The starting design is a nanobody that sits against the helices of a bacterial four helix bundle protein.

Target sequence: MKNIAAEKSYAFAVKIVQLCRKTSDLHRESVLTRQLLRSGTSIGANVEEAIGGQSRRDFASKIGIAYKEARETHYWLRLLQDSGIIEEETARRYLEDCQELKRILAATLLTINGTRSR

Starting nanobody: EVQLVESGGGLVKPGGSLRLSCAASGFTVSTLIMAWFRQAPGKEREFVSAIFREGATGYADSVKGRFTISRDNAKNSLYLQMNSLRAEDTAVYYCAAVDDERVPNMEFYWGQGTLVTVSS

Modelled complex:
């Protein structure tokens, strides 16, 4: 059984860890980098919890948290890019991946919420 | 008051095209997630497509490559271009505005729907 959200969110988390380590080393910036690390890795952690959940409500709750973390991660990436801490080309790749993940998670929530309620 | 009014539905032959429109009032379309859903007779309402506040788009697998969602902020309108239509696309199509502030309990505002019939 293949779960695209889990696969992509885990791959993204690995990339975020690598980016945060490199950024912290190069710029000695740790406060914003820690925020990005927390939010960027939390996406996949919450997707994993959603898959292990026992009900549709638990699943939706955890996907919702993952979605909020993806929104926050996108904010931190833009901030780091616009402040010059992360190079534009590097940030572009991460922003693209983050945006794709946001769309996957949002589509999941739209399907769950739009199918059941009126 | 939030209002959504769909138009553009009709009868079309397989392989044909239609363009659905959704005129929004009471809010600015760029401030919410805008989406299309559809409901075929005897089936649950299903997700078709969405356009997010930042402009990125998403599609259900069954319509990818055939349908295109777009938004015109100046006209405060949402569109769905439907190409290569199939009998299975027959449904009432609904425009939705979706407030995702309180996920996972998204708040939906629905239009009245427009009927699309794909038949020989």
């Amino acid at each position: 059984m293949k779960n695209i959200a889990a696969e992509k969110s885990y791959a993204f988390a690995v990339k975020i860890v690598q980016l945060c380590r490199k950024t912290s080393d190069l710029h000695r910036e740790s406060v914003l980098t820690r925020q990005l690390l927390r939010s960027g890795t939390s996406i996949g952690a919450n997707v994993e919890e959603a898959i292990g959940g026992q009900s549709r409500r638990d699943f939706a709750s955890k996907i919702g948290i993952a979605y909020k973390e993806a929104r926050e991660t996108h904010y931190w990436l833009r901030l780091l890019q616009d402040s010059g801490i992360i190079e534009e080309e590097t940030a572009r790749r991460y922003l693209e991946d983050c945006q794709e993940l946001k769309r996957i998670l949002a589509a999941t929530l739209l399907t769950i919420n739009g199918t059941r309620s009126r | 008051e939030v209002q959504l009014v769909e138009s553009g539905g009709g009868l079309v032959k397989p392989g044909g095209s239609l363009r659905l429109s959704c005129a929004a009032s009471g809010f600015t379309v760029s401030t919410l997630i805008m989406a299309w859903f559809r409901q075929a007779p005897g089936k649950e309402r299903e997700f078709v497509s969405a356009i997010f506040r930042e402009g990125a788009t998403g599609y259900a697998d069954s319509v990818k490559g055939r349908f295109t969602i777009s938004r015109d902020n100046a006209k405060n309108s949402l569109y769905l271009q439907m190409n290569s239509l199939r009998a299975e696309d027959t449904a009432v199509y609904y425009c939705a505005a979706v407030d995702d502030e309180r996920v996972p309990n998204m708040e939906f505002y629905w239009g009245q729907g427009t009927l699309v019939t794909v038949s020989s």

All structures and binding outcomes here come from computation, not from experiment. Residues are numbered sequentially along each chain, without an antibody numbering scheme.

The binder's CDR3 lies across two helical stretches of the target, Ala60 to Arg71 and Leu109 to Gly114. Its framework gathers around target Leu110, Thr111, Gly114 and Thr115, while CDR2 meets target Arg103 and Ala106. Each trial makes one mutation in the parent sequence, the best design so far.

## Trial 1: Position 52

In CDR2, Phe52 rests against target Arg103 and Ala106. What happens with glutamine in place of Phe52?

Prediction: The modelled interface deteriorates sharply, and no reliable bound arrangement emerges. A flexible, polar amide probably cannot replace the ring's broad packing surface. Phenylalanine stays.

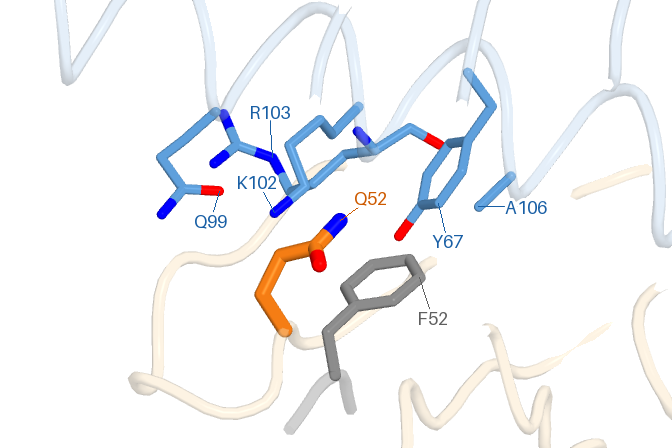
Glutamine (orange) in place of Phe52 (gray), with target residues including Arg103 and Ala106 in blue. Here and below, any dashes link polar atoms that lie close in one sampled model; only those that persist from model to model count as bonds in the text.

## Trial 2: Position 57

Thr57 of CDR2 has no consistent target contact. Does glutamine in place of Thr57 make a difference?

Prediction: Computed binding is essentially unchanged. Glutamine only grazes target Arg103, apparently too lightly to matter, and the parent sequence stands.

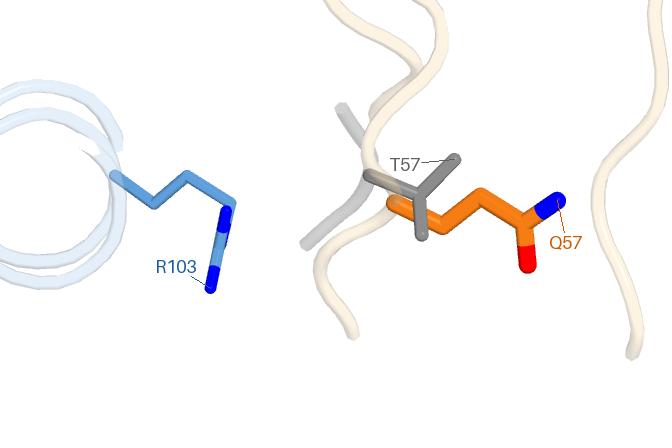
Glutamine in place of Thr57, near target Arg103.

## Trial 3: Position 58

The binder's Gly58 also lacks a steady partner. What follows from methionine in place of Gly58?

Prediction: This mutation is predicted to boost binding and is carried forward. Methionine lies against target Arg103 and Ala107, while binder Glu54 gains a hydrogen bond to target Gln99. The flexible, nonpolar side chain likely fills space that glycine leaves empty.

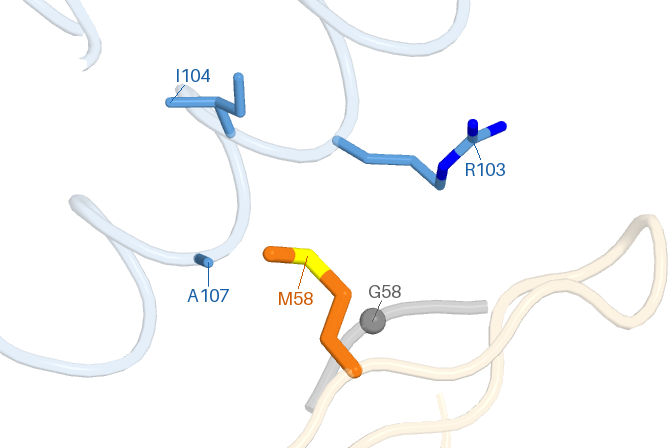
Methionine in place of Gly58, with target Arg103, Ile104 and Ala107.

## Trial 4: Position 100

In CDR3, Asp100 touches and hydrogen-bonds to target Tyr67, and holds target Arg71 through a salt bridge and a backbone hydrogen bond. How does tryptophan in place of Asp100 fare?

Prediction: It underperforms in silico and is dropped. Tryptophan keeps the Tyr67 interactions and reaches target Ala106, Leu109 and Leu110, but both links to Arg71 disappear. Binder Val103 and Pro104 also lose contacts, suggesting that the added packing cannot repay a lost charge pair and a disturbed loop.

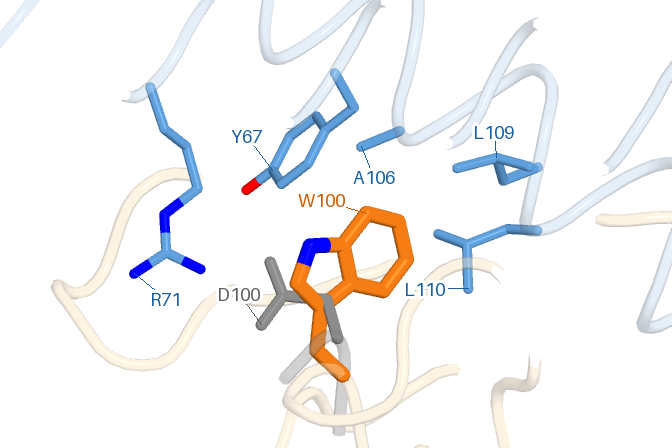
Tryptophan in place of Asp100, with target Tyr67, Arg71 and Leu110.

## Trial 5: Position 33

Ile33 of CDR1 just brushes target Leu110. What does phenylalanine in place of Ile33 do?

Prediction: The modelled interface deteriorates, so isoleucine remains. The ring meets target Ala106 and Leu110, but binder Glu54 loses its links to target Gln99 and Arg103, and binder Arg53 approaches the similarly charged target Arg71. The extra bulk seems to displace CDR2.

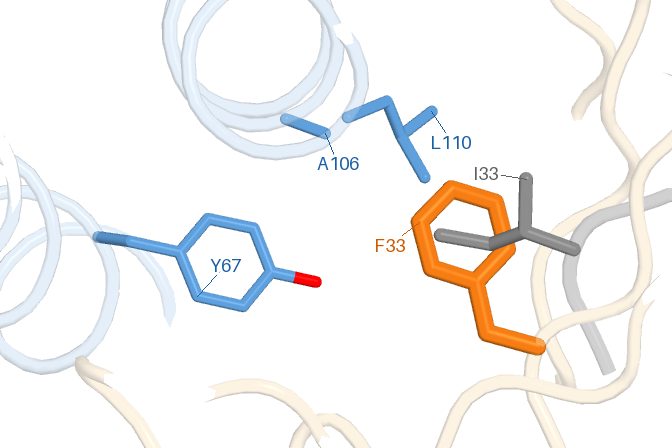
Phenylalanine in place of Ile33, with target Tyr67, Ala106 and Leu110.

## Trial 6: Position 54

Glu54 of CDR2 forms a hydrogen bond with target Gln99 and a salt bridge with target Arg103. What should we expect from tyrosine in place of Glu54?

Prediction: Tyrosine is predicted to diminish binding and is set aside. It finds no lasting target contact, probably because a neutral ring cannot reproduce the carboxylate's pairing with arginine.

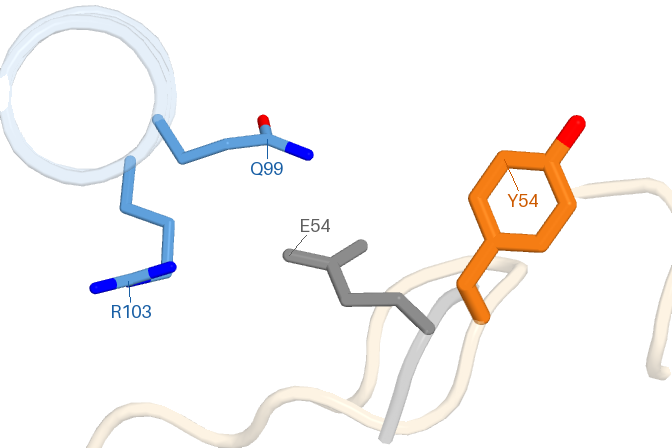
Tyrosine in place of Glu54, with target Gln99 and Arg103.

## Trial 7: Position 101

In CDR3, Glu101 makes only glancing contact with target Arg71. How does a charge reversal, arginine in place of Glu101, play out?

Prediction: It outperforms the parent sequence in silico by a wide margin and replaces it. Arginine likewise only skims Arg71. Binder Met106 gains a backbone hydrogen bond to target Asn113, while binder Val103 loses one to target Lys68. The loop may settle differently, but these contacts do not explain so large a gain.

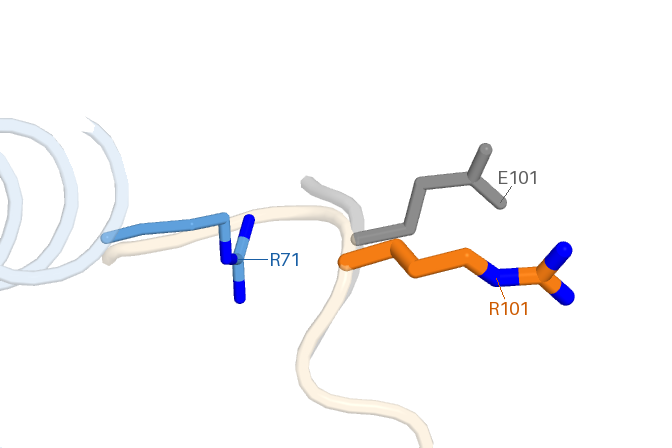
Arginine in place of Glu101, near target Arg71.

## Trial 8: Position 104

Pro104 of CDR3 sits against target Ala60 and Ser61, its backbone hydrogen-bonded to target Asn113. What comes of methionine in place of Pro104?

Prediction: The variant underperforms badly in silico and is discarded. Methionine contacts target Gly64 and Ile65 instead, and binder Val103 loses its hold on target Tyr67 and Leu109. Proline's ring restricts the backbone and likely keeps this loop shaped to fit.

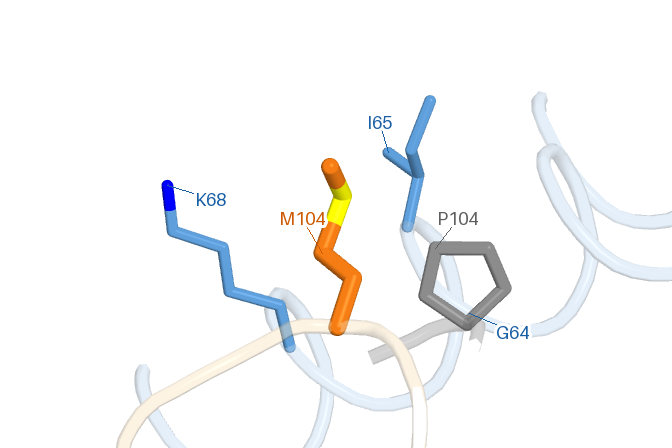
Methionine in place of Pro104, with the old binder overlaid on the new pose near target Gly64, Ile65 and Lys68.

## Trial 9: Position 108

The binder's Phe108, in CDR3, covers target Leu110, Asn113 and Gly114. What happens with a larger ring, tryptophan in place of Phe108?

Prediction: The modelled interface deteriorates greatly, and phenylalanine is retained. Tryptophan touches the same residues, but binder Met106 loses its packing against target Ala106 and a backbone hydrogen bond to target Asn113. The larger ring may crowd its neighbour.

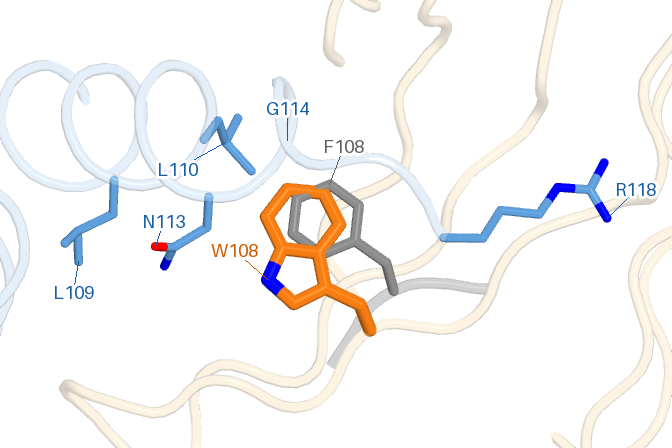
Tryptophan in place of Phe108, with target Leu110, Asn113 and Gly114.

## Trial 10: Position 56

Ala56 of CDR2 leans on target Arg103. What is the effect of glycine in place of Ala56?

Prediction: The modelled interface improves, and glycine joins the parent sequence. It hardly touches Arg103, so new contact is not the explanation. Removing the methyl group may relieve crowding or allow a more comfortable backbone turn.

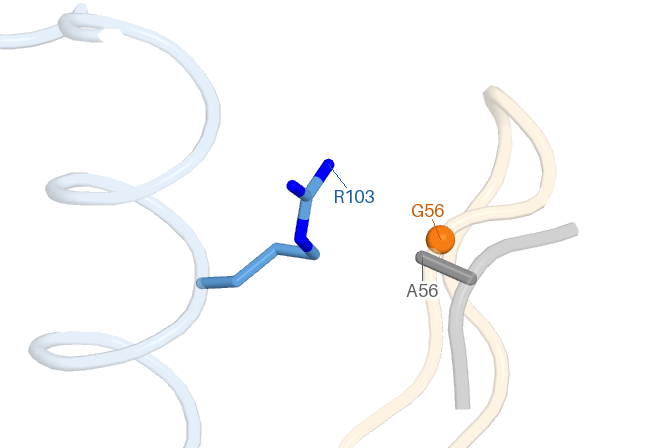
Glycine in place of Ala56, beside target Arg103.

## Trial 11: Position 56

Binder Gly56 now sits just within reach of target Arg103. How does aspartate in place of Gly56 compare?

Prediction: It is predicted to diminish binding severely, so glycine stays. Aspartate forms a salt bridge with Arg103 and a hydrogen bond with target Gln99. However, binder Glu54 switches its salt bridge from Arg103 to target Lys102, binder Met58 loses target Ile104, and binder Arg53 nears target Arg71. The new pairing appears to disrupt a better arrangement.

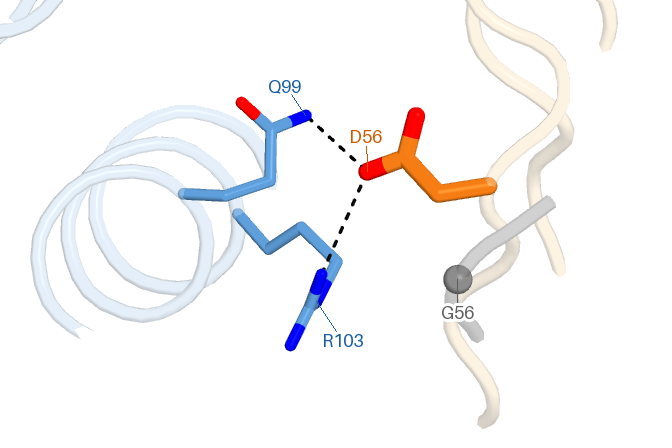
Aspartate in place of Gly56, with target Gln99 and Arg103.

## Trial 12: Position 105

Asn105 of CDR3 lightly touches target Asn113. Does aspartate in place of Asn105 shift the balance?

Prediction: The variant performs about equally in silico and is not adopted. Aspartate gains a salt bridge to target Arg116, while binder Met106 loses a backbone hydrogen bond to Asn113. The two changes may cancel.

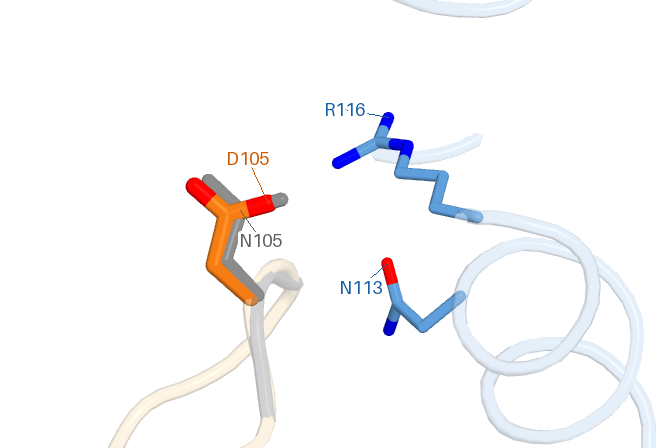
Aspartate in place of Asn105, with target Asn113 and Arg116.

## Trial 13: Position 108

Binder Phe108 still lies over target Leu110, Asn113 and Gly114. What about lysine in place of Phe108?

Prediction: Modelled binding holds roughly level, and the parent sequence is kept. Lysine merely brushes Leu110 and Asn113, and binder Arg45, Met106 and Trp110 lose contacts, although binder Phe47 picks up target Ala107. The contacts do not readily explain this tolerance.

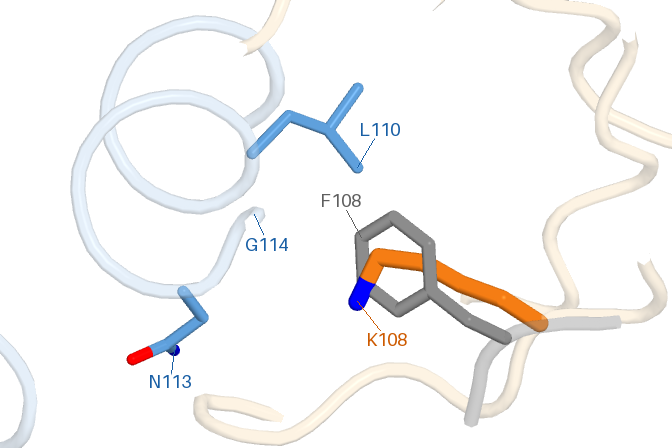
Lysine in place of Phe108, with target Leu110, Asn113 and Gly114.

## Trial 14: Position 57

In the current parent sequence, Thr57 grazes target Arg103. What does tryptophan in place of Thr57 bring?

Prediction: The modelled interface is about as good as before, and threonine stays. Even this large ring scarcely reaches Arg103. Together with the glutamine result, this suggests a side chain pointing mostly away from the target.

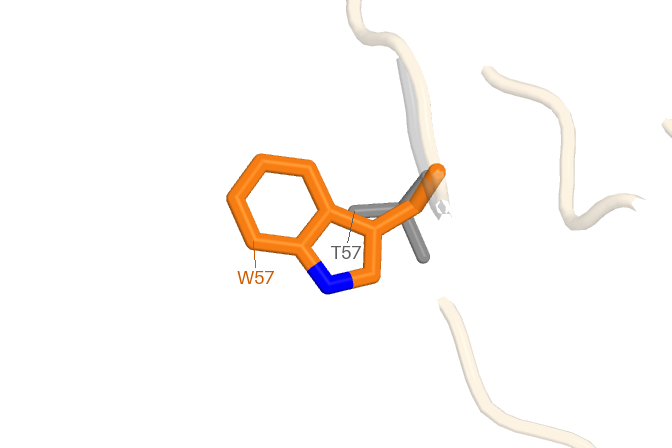
Tryptophan in place of Thr57, with no target residue near enough to show.

## Trial 15: Position 108

Consider valine in place of Phe108, the binder ring that contacts target Leu110, Asn113 and Gly114. How does a smaller hydrophobic residue do?

Prediction: Valine underperforms in silico and is not kept. It makes no stable target contact, and binder Met106 loses the same interactions as with tryptophan here. Both mutations separate Met106 from target Ala106, whereas lysine does not, so support for that neighbour may be what matters.

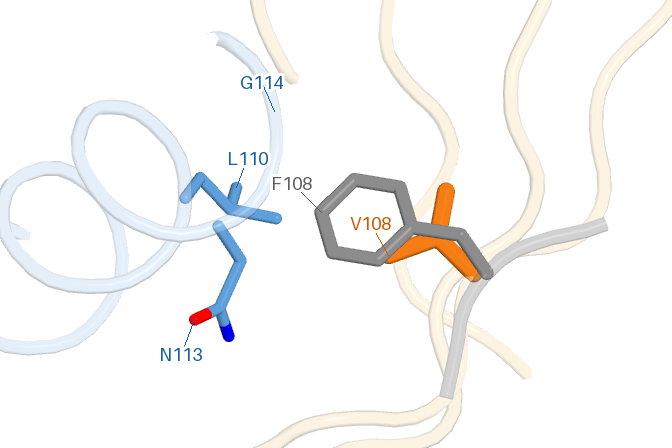
Valine in place of Phe108, with target Leu110, Asn113 and Gly114.

## Trial 16: Position 105

Binder Asn105 remains in faint contact with target Asn113. What changes with glycine in place of Asn105?

Prediction: Expected binding is much the same, so asparagine remains. Glycine makes a backbone hydrogen bond to Asn113 as binder Met106 loses one, plausibly an even trade.

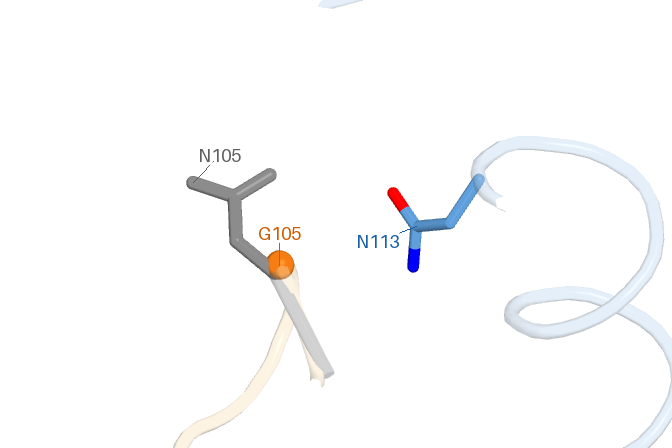
Glycine in place of Asn105, near target Asn113.

## Trial 17: Position 56

Binder Gly56 offers target Arg103 very little surface. How does tyrosine in place of Gly56 fare?

Prediction: The modelled interface deteriorates steeply, and the mutation is rejected. Tyrosine presses against Arg103, but binder Phe52, Glu54 and Met58 lose packing with target Arg103, Gln99 and Ile104, respectively. As with aspartate, a larger residue seems to gain contact at its neighbours' expense.

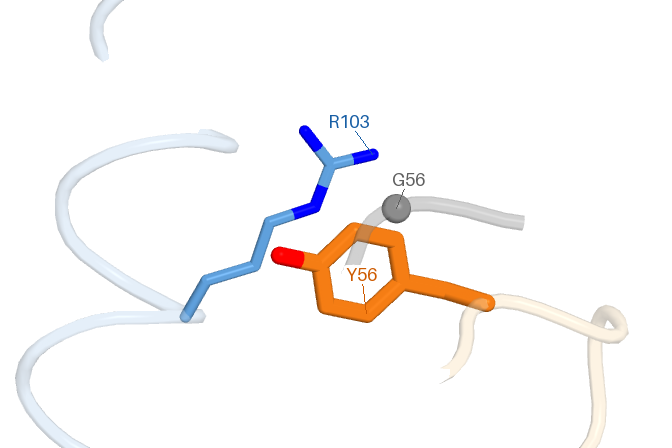
Tyrosine in place of Gly56, beside target Arg103.

## What this target wants

The best design carries glycine in place of Ala56, methionine in place of Gly58 and arginine in place of Glu101. It far outperforms the starting design in silico, and its interface is predicted with confidence.

Final nanobody: EVQLVESGGGLVKPGGSLRLSCAASGFTVSTLIMAWFRQAPGKEREFVSAIFREGGTMYADSVKGRFTISRDNAKNSLYLQMNSLRAEDTAVYYCAAVDDRRVPNMEFYWGQGTLVTVSS

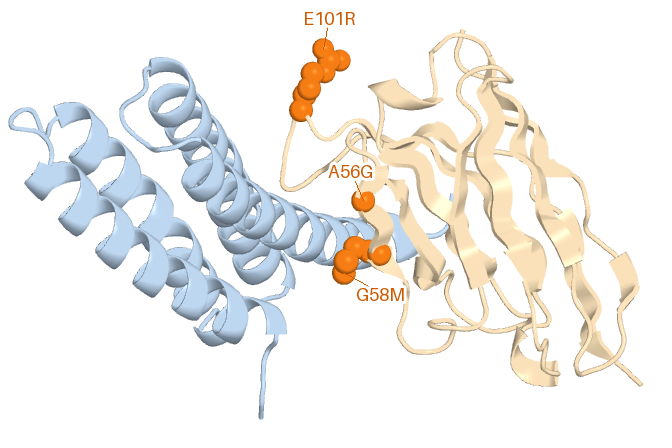
The whole final complex, with the target pale blue, the binder pale orange and the side chains that differ from the start as orange spheres.

The predictions favor a hydrophobic cluster around target Leu110, supplied by binder Phe37, Phe47, Val98, Met106 and Phe108. At binder position 108, lysine is tolerated, but tryptophan and valine are disfavored.

In CDR2, they favor aromatic Phe52, acidic Glu54 and nonpolar Met58 around target Arg103, with tiny Gly56 apparently leaving them room. In CDR3, they favor Asp100 beside target Tyr67 and Arg71, arginine over glutamate at 101, and rigid Pro104 next to the well-packed Val103. Binder positions 57 and 105 accept the substitutions tried without benefit.

Above all, the predictions argue against bulk or charge that disturbs neighbouring contacts, as at binder positions 33, 56 and 100. A new contact has to be weighed against what the rest of the interface gives up.